Engineer: The target is a VapC family toxin from a type II toxin-antitoxin system in Halobacteria: MSVPDRVVFDIEPIVAHADDEPGSESVEEYLNAITAENATGYISRVNLTEIRYIIARKYDRNVADEYLDWLLDLGLTPVNIEALWDNAAEYVIEYNPSLGDSFALATAEAVDGTLLVGADDDYDDITTVAIERFREDPA

The starting design is an 80-residue minibinder: SERLERLREALRRFERAAEAGDEEEAEKAAEVVREILVDYKLDVIRETGGYVSVSDIIEALPLSEEERRIIAEWKRFRAR

The predicted pose of the binder on its target:
Amino acid sequence: MSVPDRVVFDIEPIVAHADDEPGSESVEEYLNAITAENATGYISRVNLTEIRYIIARKYDRNVADEYLDWLLDLGLTPVNIEALWDNAAEYVIEYNPSLGDSFALATAEAVDGTLLVGADDDYDDITTVAIERFREDPA
Amino acid sequence: SERLERLREALRRFERAAEAGDEEEAEKAAEVVREILVDYKLDVIRETGGYVSVSDIIEALPLSEEERRIIAEWKRFRAR
Repeated sequence: MSVPDRVVFDIEPIVAHADDEPGSESVEEYLNAITAENATGYISRVNLTEIRYIIARKYDRNVADEYLDWLLDLGLTPVNIEALWDNAAEYVIEYNPSLGDSFALATAEAVDGTLLVGADDDYDDITTVAIERFREDPA
Repeated sequence: SERLERLREALRRFERAAEAGDEEEAEKAAEVVREILVDYKLDVIRETGGYVSVSDIIEALPLSEEERRIIAEWKRFRAR
């Protein structure tokens, strides 16, 4: 219901939205808030790279291009690797997440935003950034 | 069309399973509904060169009032 002022997207919520997976409707609430200019949305260039090849492999290059064009046209702000790489390395050292997750965390810290993630418990120990989940872990 | 009839049948399958409390069958039917709607969506994206959502597809399809109630139930089911 209440969307944070600054939202950072991990790849999982975006892929779930692109594939219309369970929880897609929840992600759409965040995206609608960004379209309405009620929130500011951010995403790492590393995560955009991952999303492009995940969608292209699942469907094709054209679907990936159209989805990413649409996503960025909403007003999502890409965050460049130059601003993130050093702190992303620190996240890998401290918490051992995937490289993509380390850039998502570094982005959330850099913009003082809330990181939107999936259901797993990989983020339970993270205290440096606010975290929200777009779906619950199934029983 | 054949795809539309498959969608209608998947919706009825979902409704029957949900009414029976058969969670496993309801999940299977719900996934078939998603797959068919995604297939419609992908055709539109490929033909028009612009992104559309599954919600846009649902709105455009000639579904009955009953089928739209089942879609609402399907949406609630997947949101859990």

Where do they meet?

Analyst: One side of the site runs from target H17 through the acidic D19, D20 and E21. The other is mostly helical, with target Y59, V63, Y67 and W70 offering hydrophobic surface beside the acidic D60 and E66. The binder engages mainly through helix 2. All structures and binding changes here are computed predictions, not laboratory measurements. Each variant is compared with the template, meaning the best design so far.

Engineer: Binder R78, in helix 4, hydrogen-bonds to the backbone of target D20 and E21, rests against P22 and forms a salt bridge with E25. Would the R78V variant be expected to lose grip?

Analyst: Yes, its predicted grip loosens greatly, and no reliable bound arrangement emerges. Valine probably lacks the reach and positive charge to engage this acidic loop.

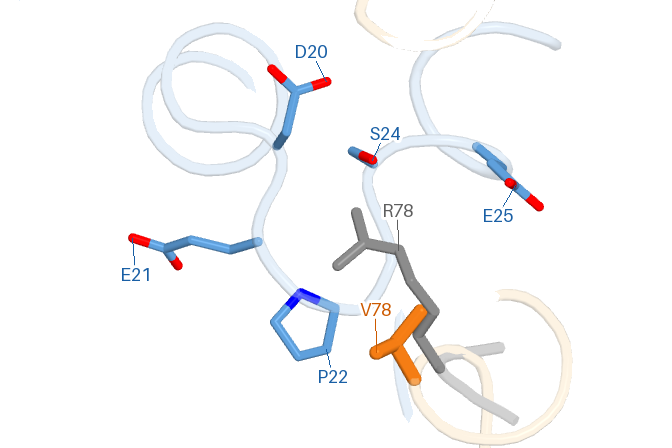
R78V is shown with the old side chain in gray, the new one in orange, and target D20, E21, P22 and E25 in blue. These views use one predicted model apiece and draw its polar contacts as dashes; only those that persist from model to model count as bonds in the text.

Engineer: Binder R46, in helix 2, forms a salt bridge with target D60. Pick the word for R46I's predicted binding: stronger or weaker?

Analyst: Much weaker. The binder can no longer be placed with confidence, which suggests that the charge pair helps position helix 2.

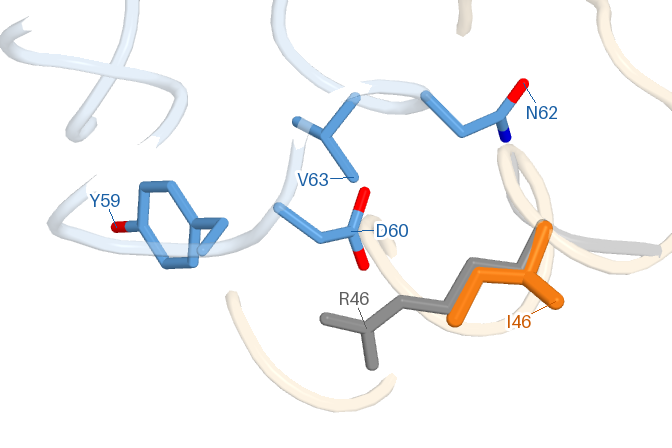
R46I is laid onto the earlier design's pose, beside target Y59, D60, N62 and V63.

Engineer: Binder L42, also in helix 2, lies against target Y59 and V63. Does L42W improve predicted binding?

Analyst: Yes, it goes up, and this variant becomes the template. Tryptophan keeps both contacts, reaches target A18 and Y67, and hydrogen-bonds to Y59. Elsewhere, binder R34 and K41 lose their salt bridges to target D19 and D20 respectively, while binder R78 gains one to D20. The large ring probably helps by spanning both sides of the site.

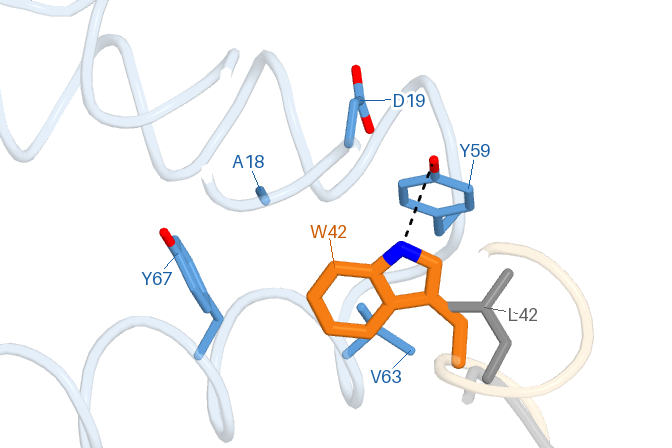
L42W is shown with target A18, Y59, V63 and Y67.

Engineer: Binder E31, in helix 2, has no lasting contact with the target. Would E31D loosen the modelled grip?

Analyst: No, the modelled grip tightens, so the template now carries L42W+E31D. The shorter aspartate keeps the negative charge and has no consistent target partner either, so the contacts don't explain the gain.

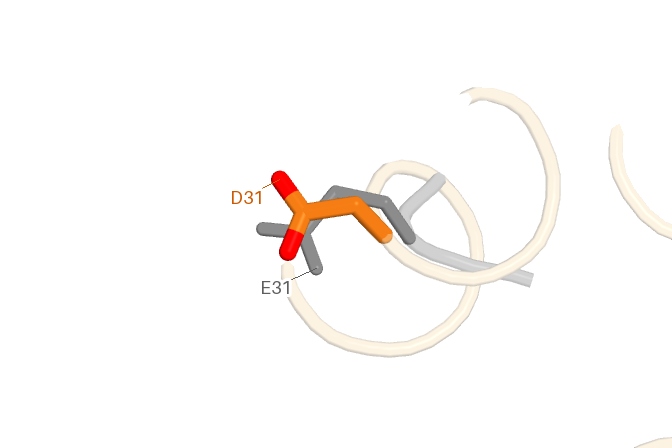
E31D is shown with no target residue near enough to draw.

Engineer: Binder V38, in helix 2, sits against target D19 and Y59 in the template. Is V38Y predicted to be stronger or weaker?

Analyst: Weaker by a wide margin, with no dependable placement on the target. Tyrosine may be too bulky for the space valine occupies.

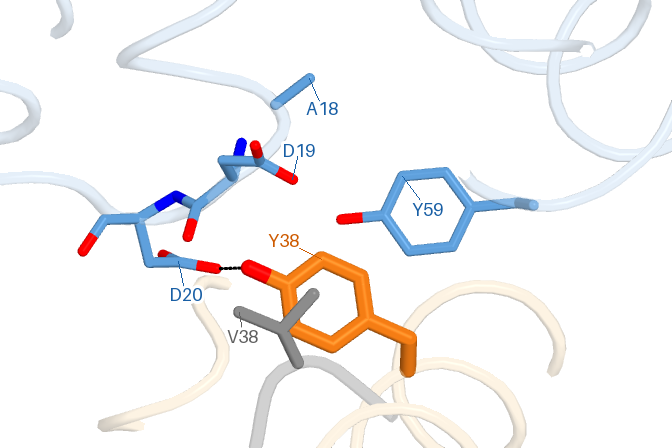
V38Y is shown with target A18, D19, D20 and Y59.

Engineer: Binder V54, in helix 3, touches target D20. Does V54A bind better in the predictions?

Analyst: No, it binds worse. Alanine still touches D20, but binder R78 loses its packing and salt bridge there, while binder K41 gains a bridge to that aspartate. Valine's extra bulk may support the arrangement that lets R78 engage the loop.

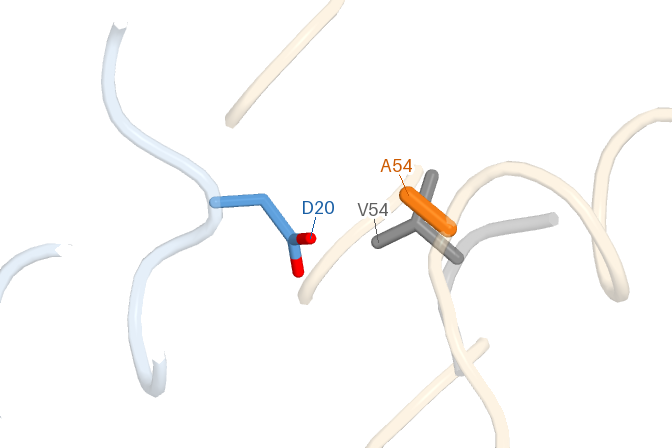
V54A is shown with target D20.

Engineer: Binder Y51, in a loop, lies against target Y67 and W70. If Y51S were made, would it be expected to lose grip?

Analyst: Yes, the predicted grip loosens sharply, and the binder's position becomes uncertain. Serine keeps a hydroxyl but has no ring, so the likely cost is lost packing against those aromatics.

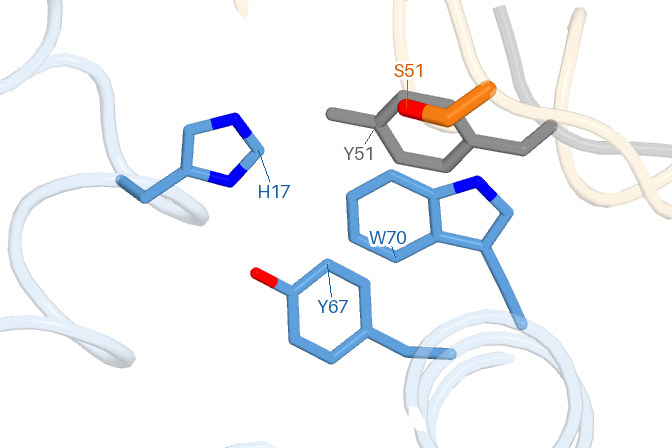
Y51S is shown with target H17, Y67 and W70.

Engineer: Binder I45, in helix 2, contacts target E66. Which word fits the computed binding of I45L, stronger or weaker?

Analyst: Stronger, and the template becomes L42W+E31D+I45L. Leucine keeps the contact with target E66 and adds Y67. It is the same size as isoleucine but branches farther from the backbone, which may bring it within reach of that ring.

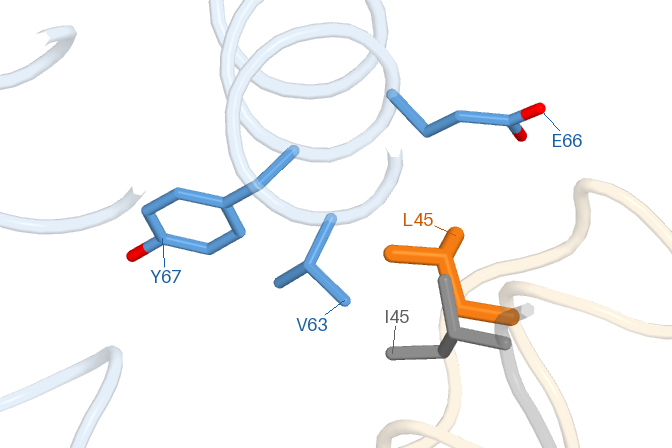
I45L is shown with target V63, E66 and Y67.

Engineer: Back to binder V38, against target D19 and Y59. Does V38W raise predicted binding?

Analyst: No, it falls steeply. Tryptophan touches target D19, D20 and Y59, but the binder shifts, and its R34 loses the hydrogen bond to the D19 backbone. New salt bridges from binder R34 and K41 don't compensate. Together with V38Y, this suggests that a large ring here keeps helix 2 from seating well.

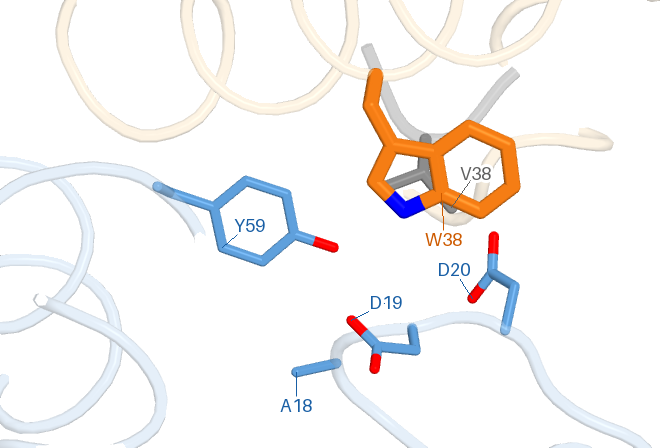
V38W is shown with target A18, D19, D20 and Y59.

Engineer: In this template, binder R78 concentrates on target D20, with packing, a salt bridge and a hydrogen bond to its backbone. Would R78L lose grip in the predictions?

Analyst: Yes, a great deal of it. Leucine only grazes target P22. A hydrocarbon side chain can supply neither polar interaction, which probably accounts for the loss.

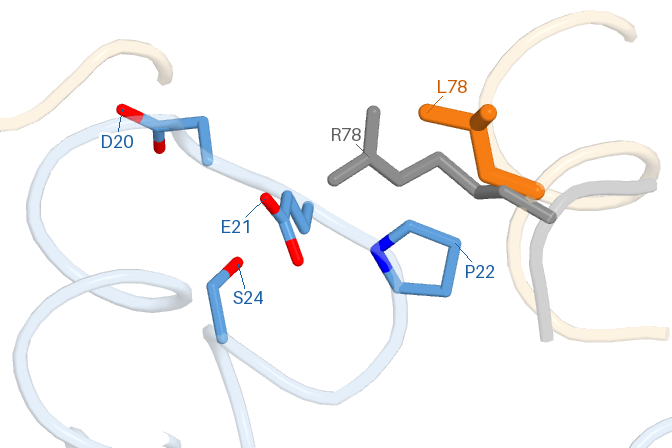
R78L is shown with target D20, E21, P22 and S24.

Engineer: Binder Y51 now contacts target H17 as well as Y67 and W70. Stronger or weaker predicted binding for Y51A?

Analyst: Far weaker. Alanine retains only W70, and binder R46 loses a contact it makes with target V63 in the template. As with serine, a small side chain seems unable to cover this aromatic patch.

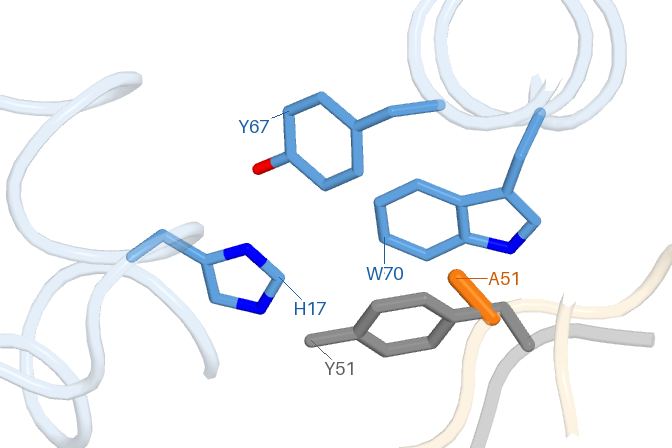
Y51A is shown with target H17, Y67 and W70.

Engineer: Binder R34, in helix 2, hydrogen-bonds to the backbone of target D19 and leans on D20, with the like-charged target K58 nearby. Is R34L expected to bind better?

Analyst: No, predicted binding is much worse. Leucine just brushes target D19 and D20, and binder V38 and R78 lose their packing on that pair, although some polar contacts form elsewhere. Arginine's hold on the acidic stretch apparently outweighs any repulsion from K58.

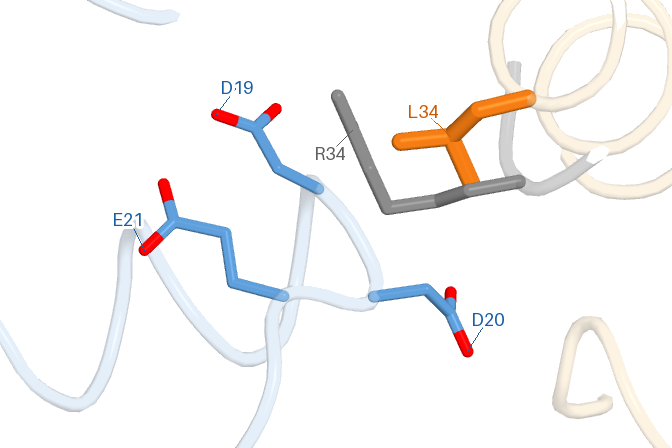
R34L is shown with target D19, D20 and E21.

Engineer: Binder W42 spans target A18, Y59, V63 and Y67. Would the W42I substitution loosen the computed grip?

Analyst: Yes, it would loosen. Isoleucine reaches only Y59 and V63, like the original leucine. Binder V38 also loses target Y59, and binder Y51 loses target Y67, so tryptophan may help seat its neighbours too.

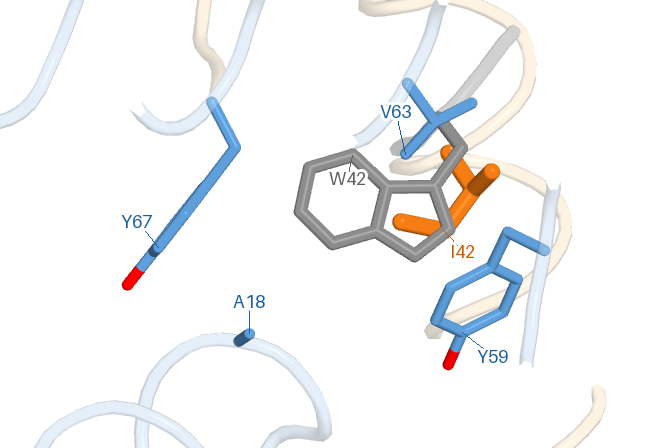
W42I is shown with target A18, Y59, V63 and Y67.

Engineer: W42Q replaces that same tryptophan, with the same starting contacts. Pick the word for its modelled binding: stronger or weaker?

Analyst: Much weaker. Glutamine touches target Y59 and V63 and hydrogen-bonds to the A18 backbone, but misses Y67. A polar amide is probably a poor match for this largely hydrophobic surface, even with the added bond.

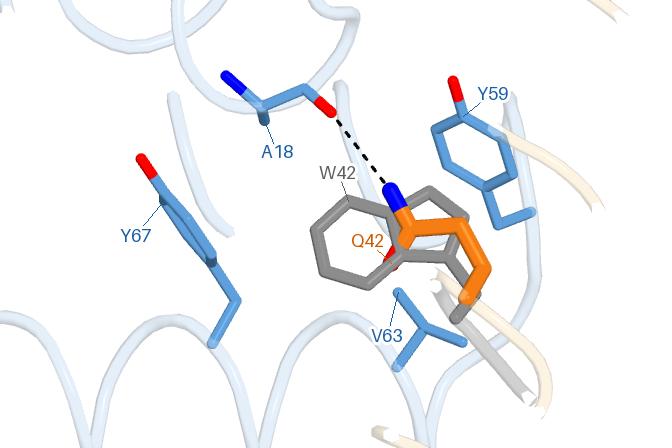
W42Q is shown with target A18, Y59, V63 and Y67.

Engineer: Take binder Y51 again, against target H17, Y67 and W70. Does Y51E improve predicted binding?

Analyst: No, it drops heavily. Glutamate still touches Y67 and W70 but loses H17. Its negative charge is probably costly beside aromatic rings at an already acidic site.

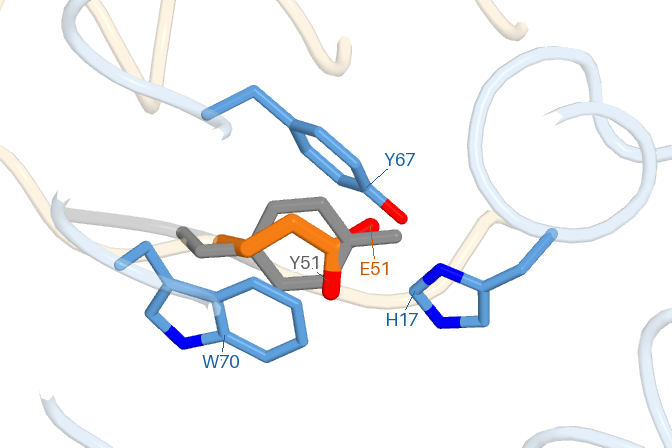
Y51E is shown with target H17, Y67 and W70.

Engineer: If Y51L replaced the tyrosine on those same target rings, would the binder be expected to lose grip?

Analyst: Yes, its predicted grip loosens, though less than with serine, alanine or glutamate. Leucine holds target Y67 and W70 but not H17. Hydrophobic bulk appears to replace part of what the ring provides.

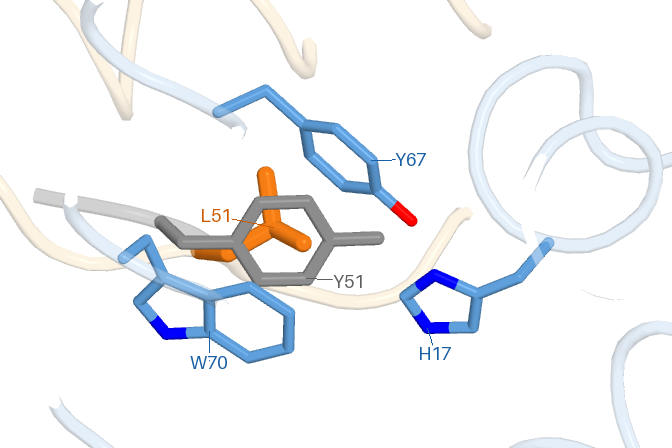
Y51L is shown with target H17, Y67 and W70.

Engineer: Consider R78V on the current template, where the arginine pairs with target D20 and bonds to its backbone. Is predicted binding stronger or weaker?

Analyst: Weaker. Valine makes only glancing contact with target P22, while binder Y51 gains a hydrogen bond to target H17. The penalty is milder than in the starting design, perhaps because the rest of the interface now holds the binder in place better.

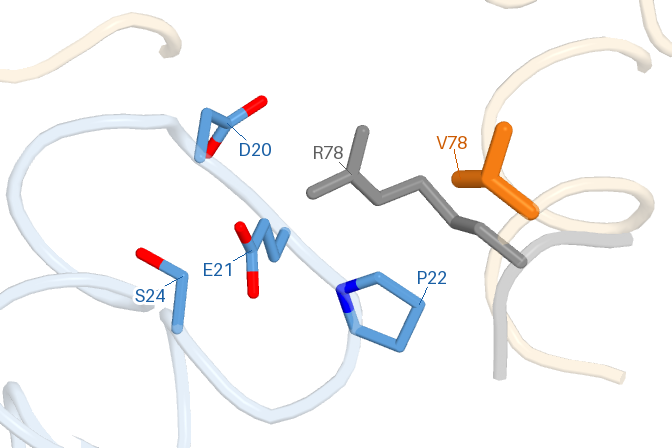
R78V is shown with target D20, E21, P22 and S24.

Engineer: R78Q puts a neutral polar side chain in place of that arginine on target D20. Does it bind better in the predictions?

Analyst: No, it binds worse. Glutamine only skims target D20 and P22, suggesting that polarity cannot stand in for arginine's length and charge. The contacts don't explain why leucine fares worse than both glutamine and valine on this template.

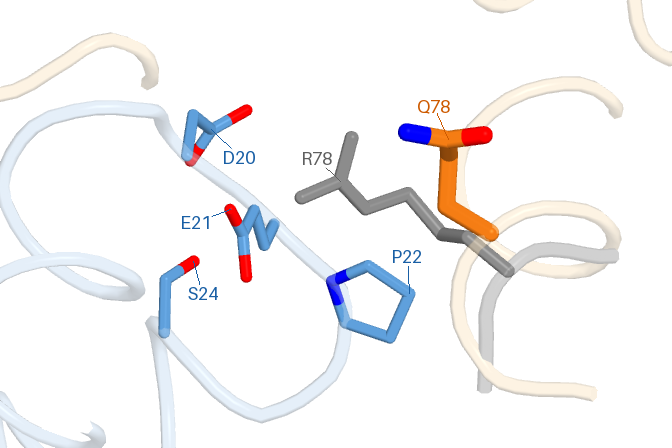
R78Q is shown with target D20, E21, P22 and S24.

Engineer: Which design comes out best overall?

Analyst: E31D+L42W+I45L, which has a confidently modelled interface and is predicted to bind far better than the start: SERLERLREALRRFERAAEAGDEEEAEKAADVVREILVDYKWDVLRETGGYVSVSDIIEALPLSEEERRIIAEWKRFRAR

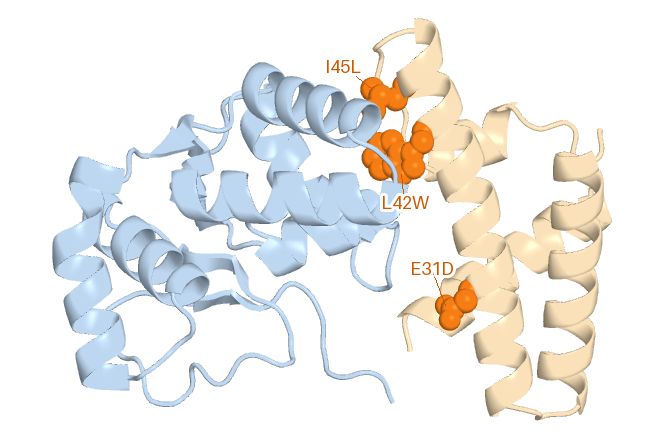
The whole complex is shown with the target in pale blue, the binder in pale orange, and the side chains of E31D+L42W+I45L as orange spheres.

Engineer: So what does this target want from a binder?

Analyst: The predictions favor a hydrophobic centre flanked by arginines. Tryptophan at binder position 42 links target A18 to Y59, V63 and Y67. Leucine at 45 meets target E66 and Y67, and tyrosine at 51 covers target H17, Y67 and W70. Around them, binder R34 holds the backbone of target D19, R46 pairs with target D60, and R78 engages target D20. Valine is preferred over the alternatives tried at binder positions 38 and 54, and aspartate is favored at 31 for reasons the contacts leave open.

On the binder, the predictions argue against large aromatics at 38, alanine at 54, smaller and especially polar replacements at 42 and 51, and neutral replacements for those arginines. A new hydrogen bond or salt bridge is no guarantee of progress, since several variants gain one and still fall in predicted binding. The favored binder covers the aromatic patch broadly while keeping its arginines on the acidic edges.